The target is a hemerythrin-like metal-binding protein from Desulfovibrionaceae.

Target sequence: MDNEKVCLWKAKYLLDIDEVDAQHQHYFSICSKIVNLCDLVRSDKAVRFGPFIVAIFELRSYAFKHFLTEETLLAKYKYPGAFSHIELHDQYLESIRDFHKKIKIYHAQANASVDNAFLVKVEEVVEFALGWWVKHIMEEDRKYADFIKEVGKEQDKNERYLGG

Starting binder sequence: MKSDDDSDDDFVALLLLFIEARFLFFSFLLIKDLYDADSEVFKNFREYVENELEKIYEEPKKIFPGEPGLLLIIKYYLRFVKQ

Predicted starting complex, target first:
Amino acid sequence: MDNEKVCLWKAKYLLDIDEVDAQHQHYFSICSKIVNLCDLVRSDKAVRFGPFIVAIFELRSYAFKHFLTEETLLAKYKYPGAFSHIELHDQYLESIRDFHKKIKIYHAQANASVDNAFLVKVEEVVEFALGWWVKHIMEEDRKYADFIKEVGKEQDKNERYLGG
Amino acid sequence: MKSDDDSDDDFVALLLLFIEARFLFFSFLLIKDLYDADSEVFKNFREYVENELEKIYEEPKKIFPGEPGLLLIIKYYLRFVKQ
Repeated sequence: MDNEKVCLWKAKYLLDIDEVDAQHQHYFSICSKIVNLCDLVRSDKAVRFGPFIVAIFELRSYAFKHFLTEETLLAKYKYPGAFSHIELHDQYLESIRDFHKKIKIYHAQANASVDNAFLVKVEEVVEFALGWWVKHIMEEDRKYADFIKEVGKEQDKNERYLGG
Repeated sequence: MKSDDDSDDDFVALLLLFIEARFLFFSFLLIKDLYDADSEVFKNFREYVENELEKIYEEPKKIFPGEPGLLLIIKYYLRFVKQ
């Protein structure tokens, strides 16, 4: 089983903002790592809890890091929808925290290796994350990306004004 | 003369305060979920977050007395952290 066989990223998610696009791609790679781990367990490979716990923590912590990057960008460009956009980020952080806590509670109660009940919980997390990120990128991030492009067009007009 | 057209400056100032306050709060939640309540890491970080949120709460109160939404959010964060 190839760890990199599952590719969840699609080119249509590009916003043409290099740092944001790279961070989005990285986030989908964390989701892919979790899917690959689940596939190994379903193929009767011995997989310990540790890799799952680390990857779930990465889903939570990297989202937090990435949202700061975006929010700083929204402030830089004075995006009028910034407060509403940030509220959506907070809702995700609360949701992924709740999932993370459920995974940790299950792990604390488990004395055996990874089982199917654990996989169901992990798959719920990944399904939630993928659904949220695709929708958020395509609907909400697109809005601020379009806004930033319009600011760039205003700057290009001003530079042509200085043509002499 | 800033007094007659402060709306864009106020927007950015409020936005940056909001970003800072929630960053502190969600960082606190992350540390709270990773460390025991009696650990020195948690106790020190809790105190830091509480102090910084107090500073942020006082600033909008002085500058933006008509912005109850942000103050309510910060007050909620402070109550949660102080538990």

Every structure and outcome here is computed, and none has been checked by experiment.

## Trial 1

We begin on the binder with isoleucine in place of Val12, glutamine in place of Ile19 and tryptophan in place of Phe26. On the target, the valine touches Lys78, the original isoleucine Glu71 and Ile86, and the phenylalanine Phe64, Asp90, Leu93 and Glu94.

The predicted binding outlook is strongly negative. Gln19 hydrogen-bonds to target Thr72 and the Leu68 backbone, and Trp26 to target Asp90, while Ile12 only grazes target Ala75. Perhaps the new bonds cannot repay the lost packing.

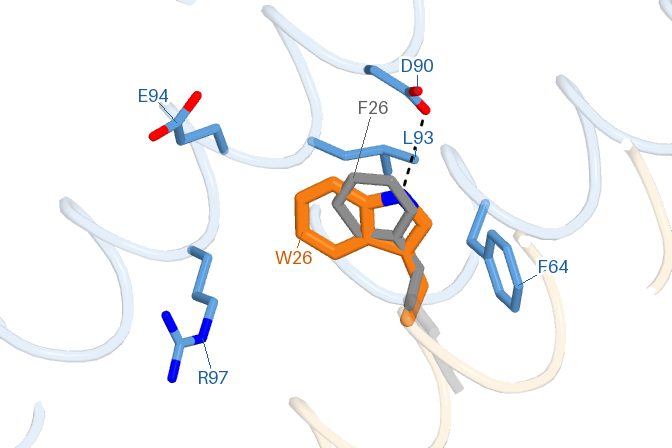
Tryptophan (orange) in place of Phe26 (gray), with target residues including Phe64 and Asp90 in blue. Dashes in these pictures mark polar contacts in a single prediction; only those that persist from model to model count as bonds in the text.

## Trial 2

Next come methionine in place of Phe18, threonine in place of Phe26 and valine in place of Leu34. The originals meet the target at Phe83 and Ile86, around Phe64, and at Phe57, respectively.

Once these are introduced, predicted binding weakens. Met18 and Val34 keep their partners, while Thr26 touches only target Phe64. The contacts don't single out a cause.

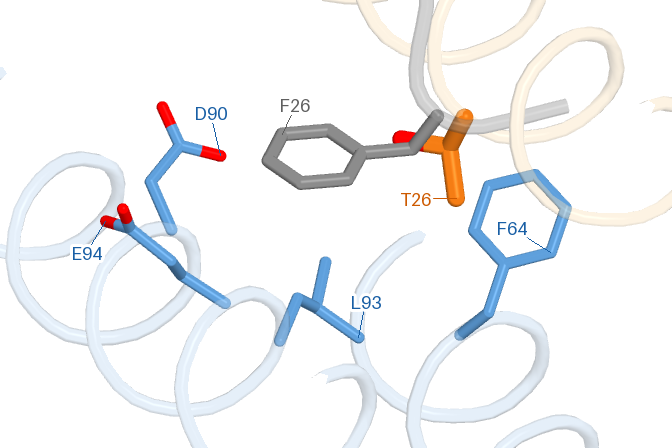
Threonine in place of Phe26, with target Phe64, Asp90, Leu93 and Glu94.

## Trial 3

Now take phenylalanine in place of Leu14, which touches target Phe83, and glutamate in place of Phe23, which lies against target Phe64 and Leu68.

Owing to this pair, the modelled complex weakens. Both positions keep their partners, but a carboxylate probably sits poorly against two hydrophobic side chains.

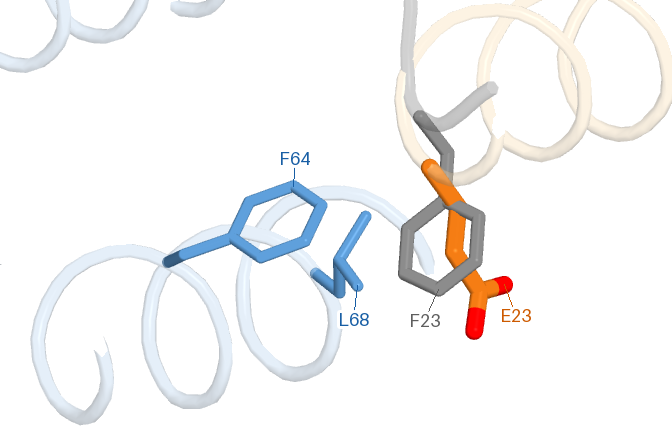
Glutamate in place of Phe23, with target Phe64 and Leu68.

## Trial 4

Here we have methionine in place of Ile19, which meets target Glu71 and Ile86, and asparagine in place of Leu30, which meets target Phe57 and Arg60.

If tested, this variant is expected to fall far behind the starting design. Asn30 hydrogen-bonds to Arg60 but leaves Phe57, and Met19 leaves Ile86. Lost hydrophobic contact is a plausible cost.

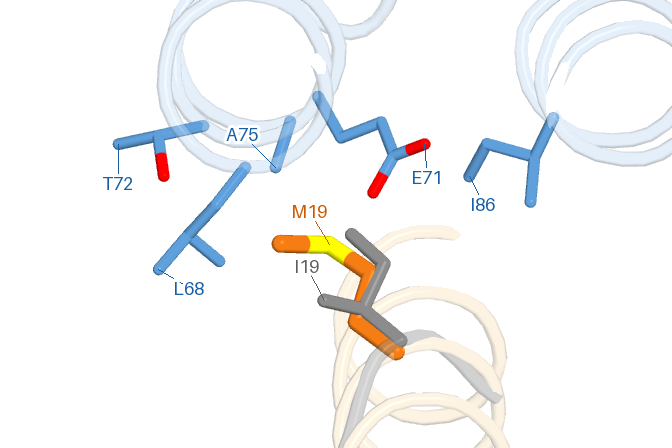
Methionine in place of Ile19, with target residues including Glu71 and Ile86.

## Trial 5

Consider aspartate in place of Ser27, valine in place of Leu30 and histidine in place of Asp33. Ser27 touches target Phe64, and Leu30 target Phe57 and Arg60. Asp33 forms salt bridges with target Arg60 and Arg97, plus a backbone hydrogen bond to Lys104.

Swap these in and predicted binding ends up far weaker. No reliable bound arrangement emerges, possibly in part because histidine lacks the negative charge that paired with those arginines.

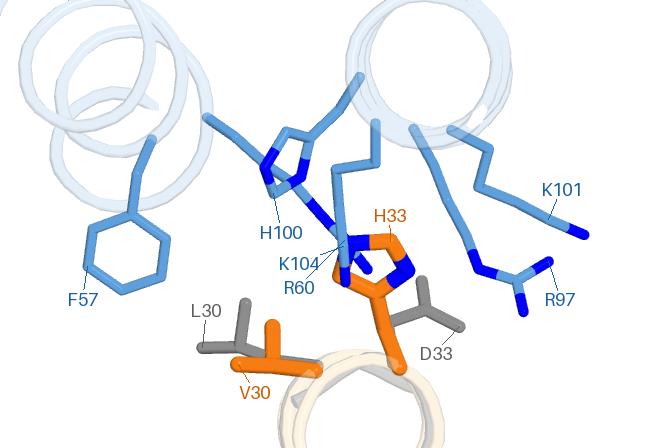
Histidine in place of Asp33 and valine in place of Leu30, overlaid on the earlier pose, with target Phe57, Arg60 and Arg97.

## Trial 6

This time it is valine in place of Leu16, methionine in place of Phe26 and glutamine in place of Asp33. The originals contact the target's Ala75, Phe64 patch and arginine pair, respectively.

The result is a much looser predicted binder than the best design so far. Its placement is uncertain, though losing the aspartate's salt bridges is again a suspect.

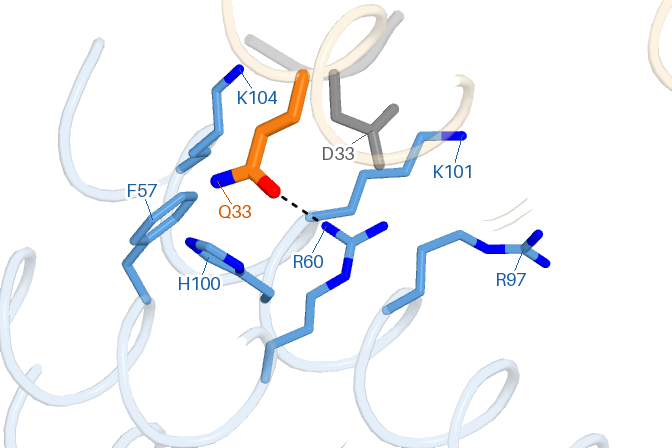
Glutamine in place of Asp33, with target Arg60, Arg97 and Lys104.

## Trial 7

We turn to proline in place of Phe11, leucine in place of Phe23 and methionine in place of Leu30. Phe11 covers target Lys78, Tyr79, Pro80 and Phe83. Phe23 meets target Phe64 and Leu68, and Leu30 target Phe57 and Arg60.

The computed outlook is very unfavorable. Pro11 makes no lasting contact, Leu23 keeps its partners, and Met30 shifts to target Ser61 and Phe64. Lacking a backbone amide hydrogen, proline may also disturb the binder's first helix.

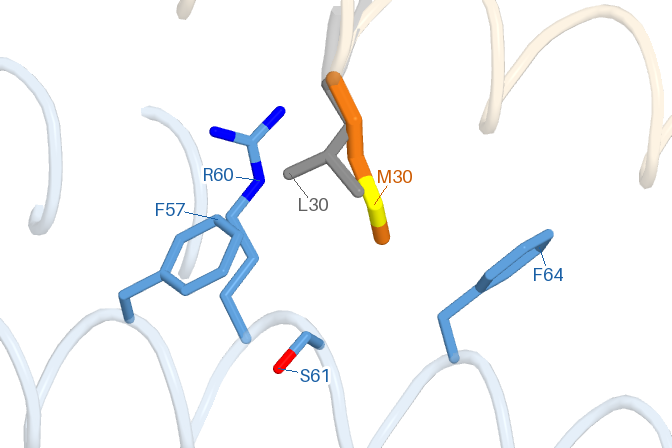
Methionine in place of Leu30, with target Phe57, Arg60, Ser61 and Phe64.

## Trial 8

What about asparagine in place of Phe18, glutamate in place of Phe23 and threonine in place of Ser27? Together the originals cover target Phe83, Ile86, Phe64 and Leu68.

With these introduced, predicted binding becomes far weaker. The binder finds no convincing position, perhaps because two rings facing hydrophobic surface have become polar groups.

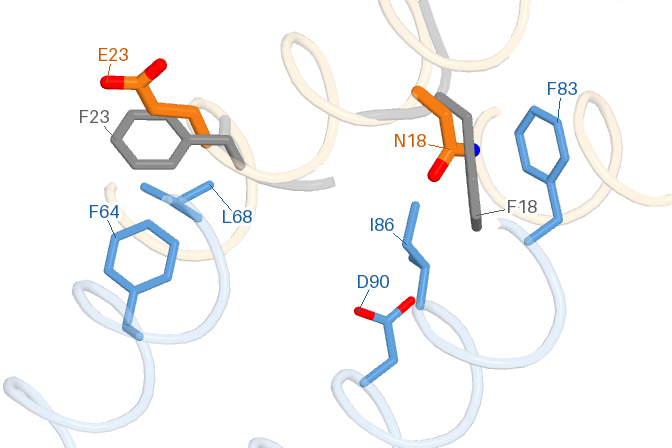
Glutamate in place of Phe23 and asparagine in place of Phe18, with target Phe64, Leu68, Phe83 and Ile86.

## Trial 9

Next is glutamate in place of Val12, beside target Lys78, with asparagine in place of Leu29, beside target Arg97.

These changes weaken the modelled complex greatly. Yet Glu12 gains a salt bridge to Lys78 and Asn29 still touches Arg97, so the contacts don't readily explain it.

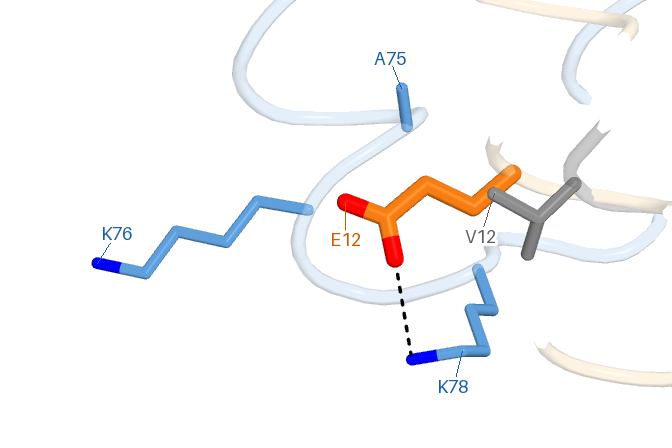
Glutamate in place of Val12, with target Ala75, Lys76 and Lys78.

## Trial 10

Now we have valine in place of Leu14, tyrosine in place of Leu15 and glutamate in place of Phe26. Both leucines touch target Phe83, the second also Ala75 and Ala82. Phe26's partners include target Asp90 and Glu94.

In a test, we would expect this to trail the starting design badly. No dependable complex is predicted. Repulsion between Glu26 and those two acidic residues may contribute.

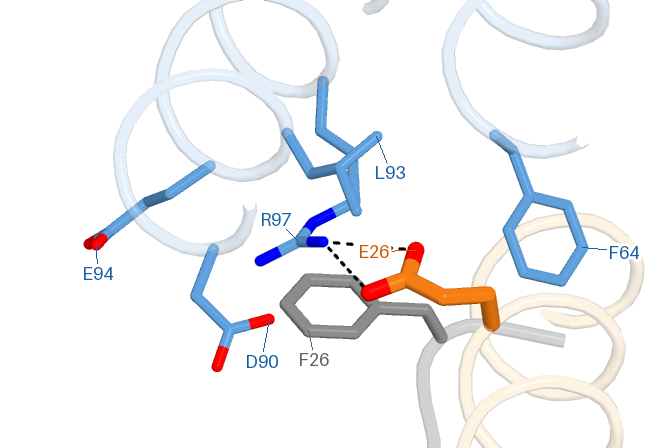
Glutamate in place of Phe26, with target Phe64, Asp90 and Glu94.

## Trial 11

Take methionine in place of Leu14, against target Phe83, and glutamate in place of Asp33, which bridges target Arg60 and Arg97.

Make these swaps and the binder ends up much weaker in prediction. Glu33 keeps both salt bridges and adds one to target Lys104, but loses the backbone hydrogen bond. Met14 disengages, and binder Phe11 loses most of its partners. Preserving charge apparently isn't enough.

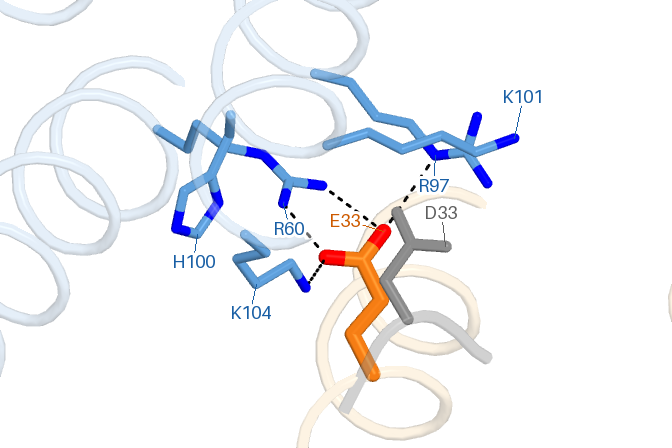
Glutamate in place of Asp33, with target Arg60, Arg97 and Lys104.

## Trial 12

Under evaluation are phenylalanine in place of Met1, which has no stable target contact, and lysine in place of Phe26, which lies against target Phe64, Asp90, Leu93 and Glu94.

The resulting binder is predicted to be tighter than the start, and both changes carry forward. Lys26 still touches Phe64 and Leu93 and forms a salt bridge with Asp90. Phe1 stays unengaged, so charge pairing is the likelier reason, though neither change is tried alone.

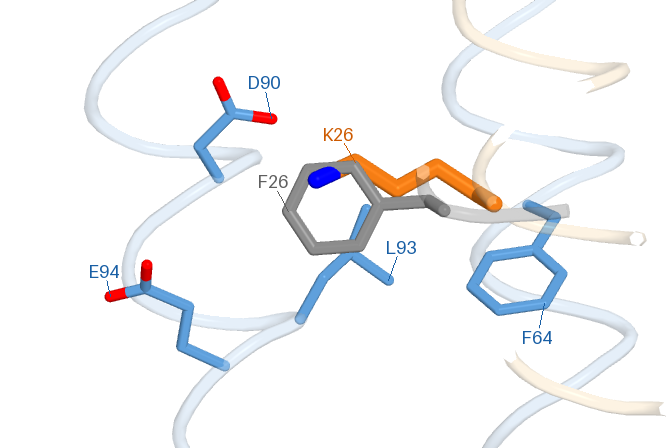
Lysine in place of Phe26, with target Phe64, Asp90, Leu93 and Glu94.

## Trial 13

On that design, we try methionine in place of Arg22 and tryptophan in place of Phe23. Arg22 forms salt bridges with target Glu71 and Asp90 and touches Ile86, while Phe23 meets target Phe64 and Leu68.

The predicted outlook is sharply negative. No trustworthy placement emerges. Methionine cannot form those bridges, and tryptophan may crowd its site.

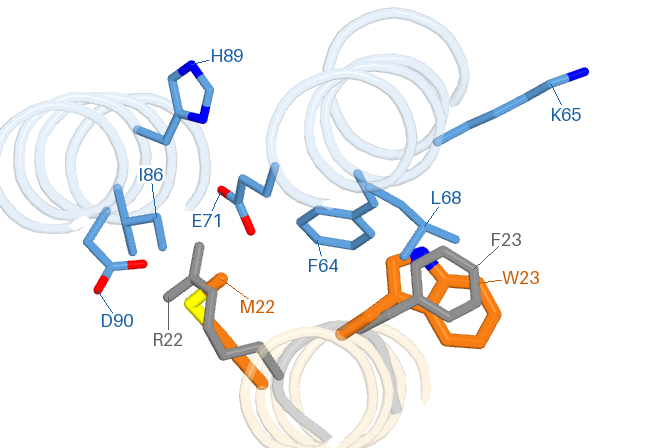
Methionine in place of Arg22 and tryptophan in place of Phe23, overlaid on the earlier pose, with target Phe64, Leu68, Glu71 and Asp90.

## Trial 14

Here methionine goes in place of both Ile19, now touching target Glu71, and Leu30, touching target Phe57, Arg60 and Phe64.

Once both are in, modelled binding becomes weaker. Met19 keeps Glu71, Met30 trades Phe64 for target Ser61, and binder Leu16 loses its contacts. Branched side chains may fit better than flexible methionine.

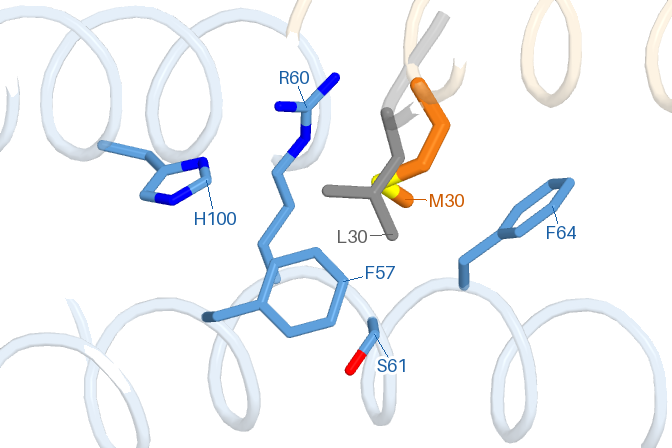
Methionine in place of Leu30, with target Phe57, Arg60, Ser61 and Phe64.

## Trial 15

Consider tyrosine in place of Lys26, glutamine in place of Glu67 and isoleucine in place of Leu78. Of these binder residues, only Lys26 steadily engages the target, at Phe64, Leu93 and Asp90.

Owing to this trio, the computed complex weakens. Tyr26 touches all three partners and hydrogen-bonds to target Glu94, which may not make up for the lost salt bridge.

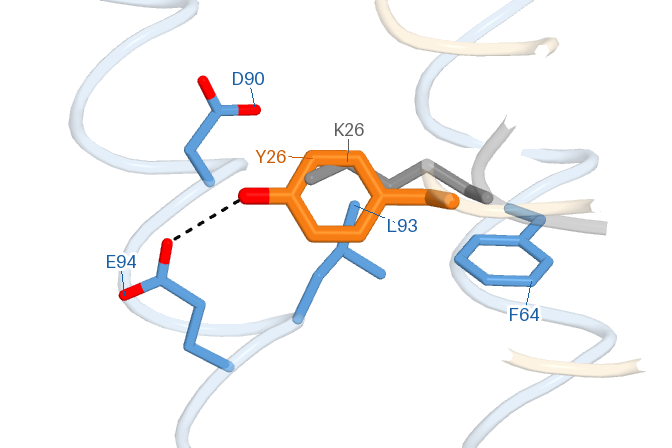
Tyrosine in place of Lys26, with target Phe64, Asp90, Leu93 and Glu94.

## Trial 16

Now come histidine in place of Leu15, phenylalanine in place of Leu16 and asparagine in place of Lys26. Leu15 touches target Ala75 and Phe83, Leu16 target Thr72 and Ala75, and Lys26 target Phe64, Leu93 and Asp90.

If tested, this variant is expected to come out ahead of the best design so far, so all three changes stay. His15 keeps its partners, Phe16 adds target Lys76, and binder Phe18 regains target Phe83. Asn26 retains only Phe64. Broader packing may outweigh the lost salt bridge, but we can't credit any single change.

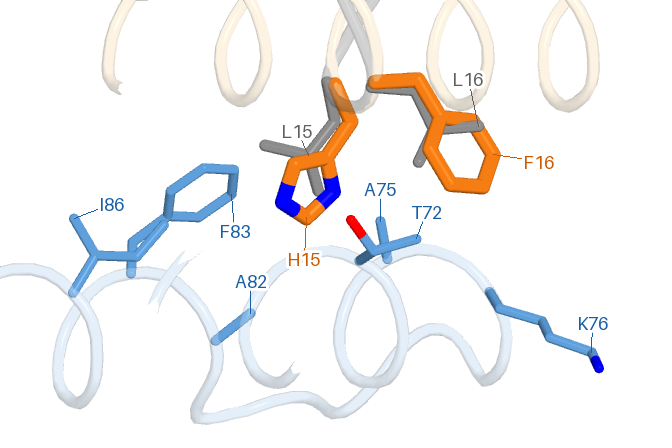
Phenylalanine in place of Leu16 and histidine in place of Leu15, with target Thr72, Ala75, Lys76 and Phe83.

## What this target wants

The best design overall differs from the start by carrying Phe1, His15, Phe16 and Asn26.

Final sequence: FKSDDDSDDDFVALHFLFIEARFLFNSFLLIKDLYDADSEVFKNFREYVENELEKIYEEPKKIFPGEPGLLLIIKYYLRFVKQ

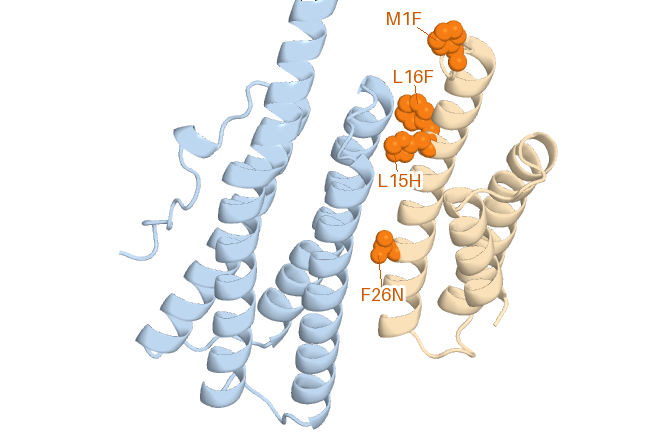
The final complex, with the target pale blue, the binder pale orange and side chains that differ from the start as orange spheres.

The predictions favor an interface carried by the binder's first helix. They favor rings at binder positions 16, 18 and 23, facing target Ala75, Phe83 and Phe64, respectively, and branched hydrophobic side chains at 19, 30 and 34. They also favor two charged anchors: binder Arg22 for target Glu71 and Asp90, and binder Asp33 for target Arg60 and Arg97. Binder position 26 needs no ring, since lysine and asparagine both appear in improved designs.

They disfavor replacing those anchors, putting acids at 23 or 26, polar residues at 18, 19 or 30, or proline at 11. Because every trial combines changes, each of these preferences remains an inference.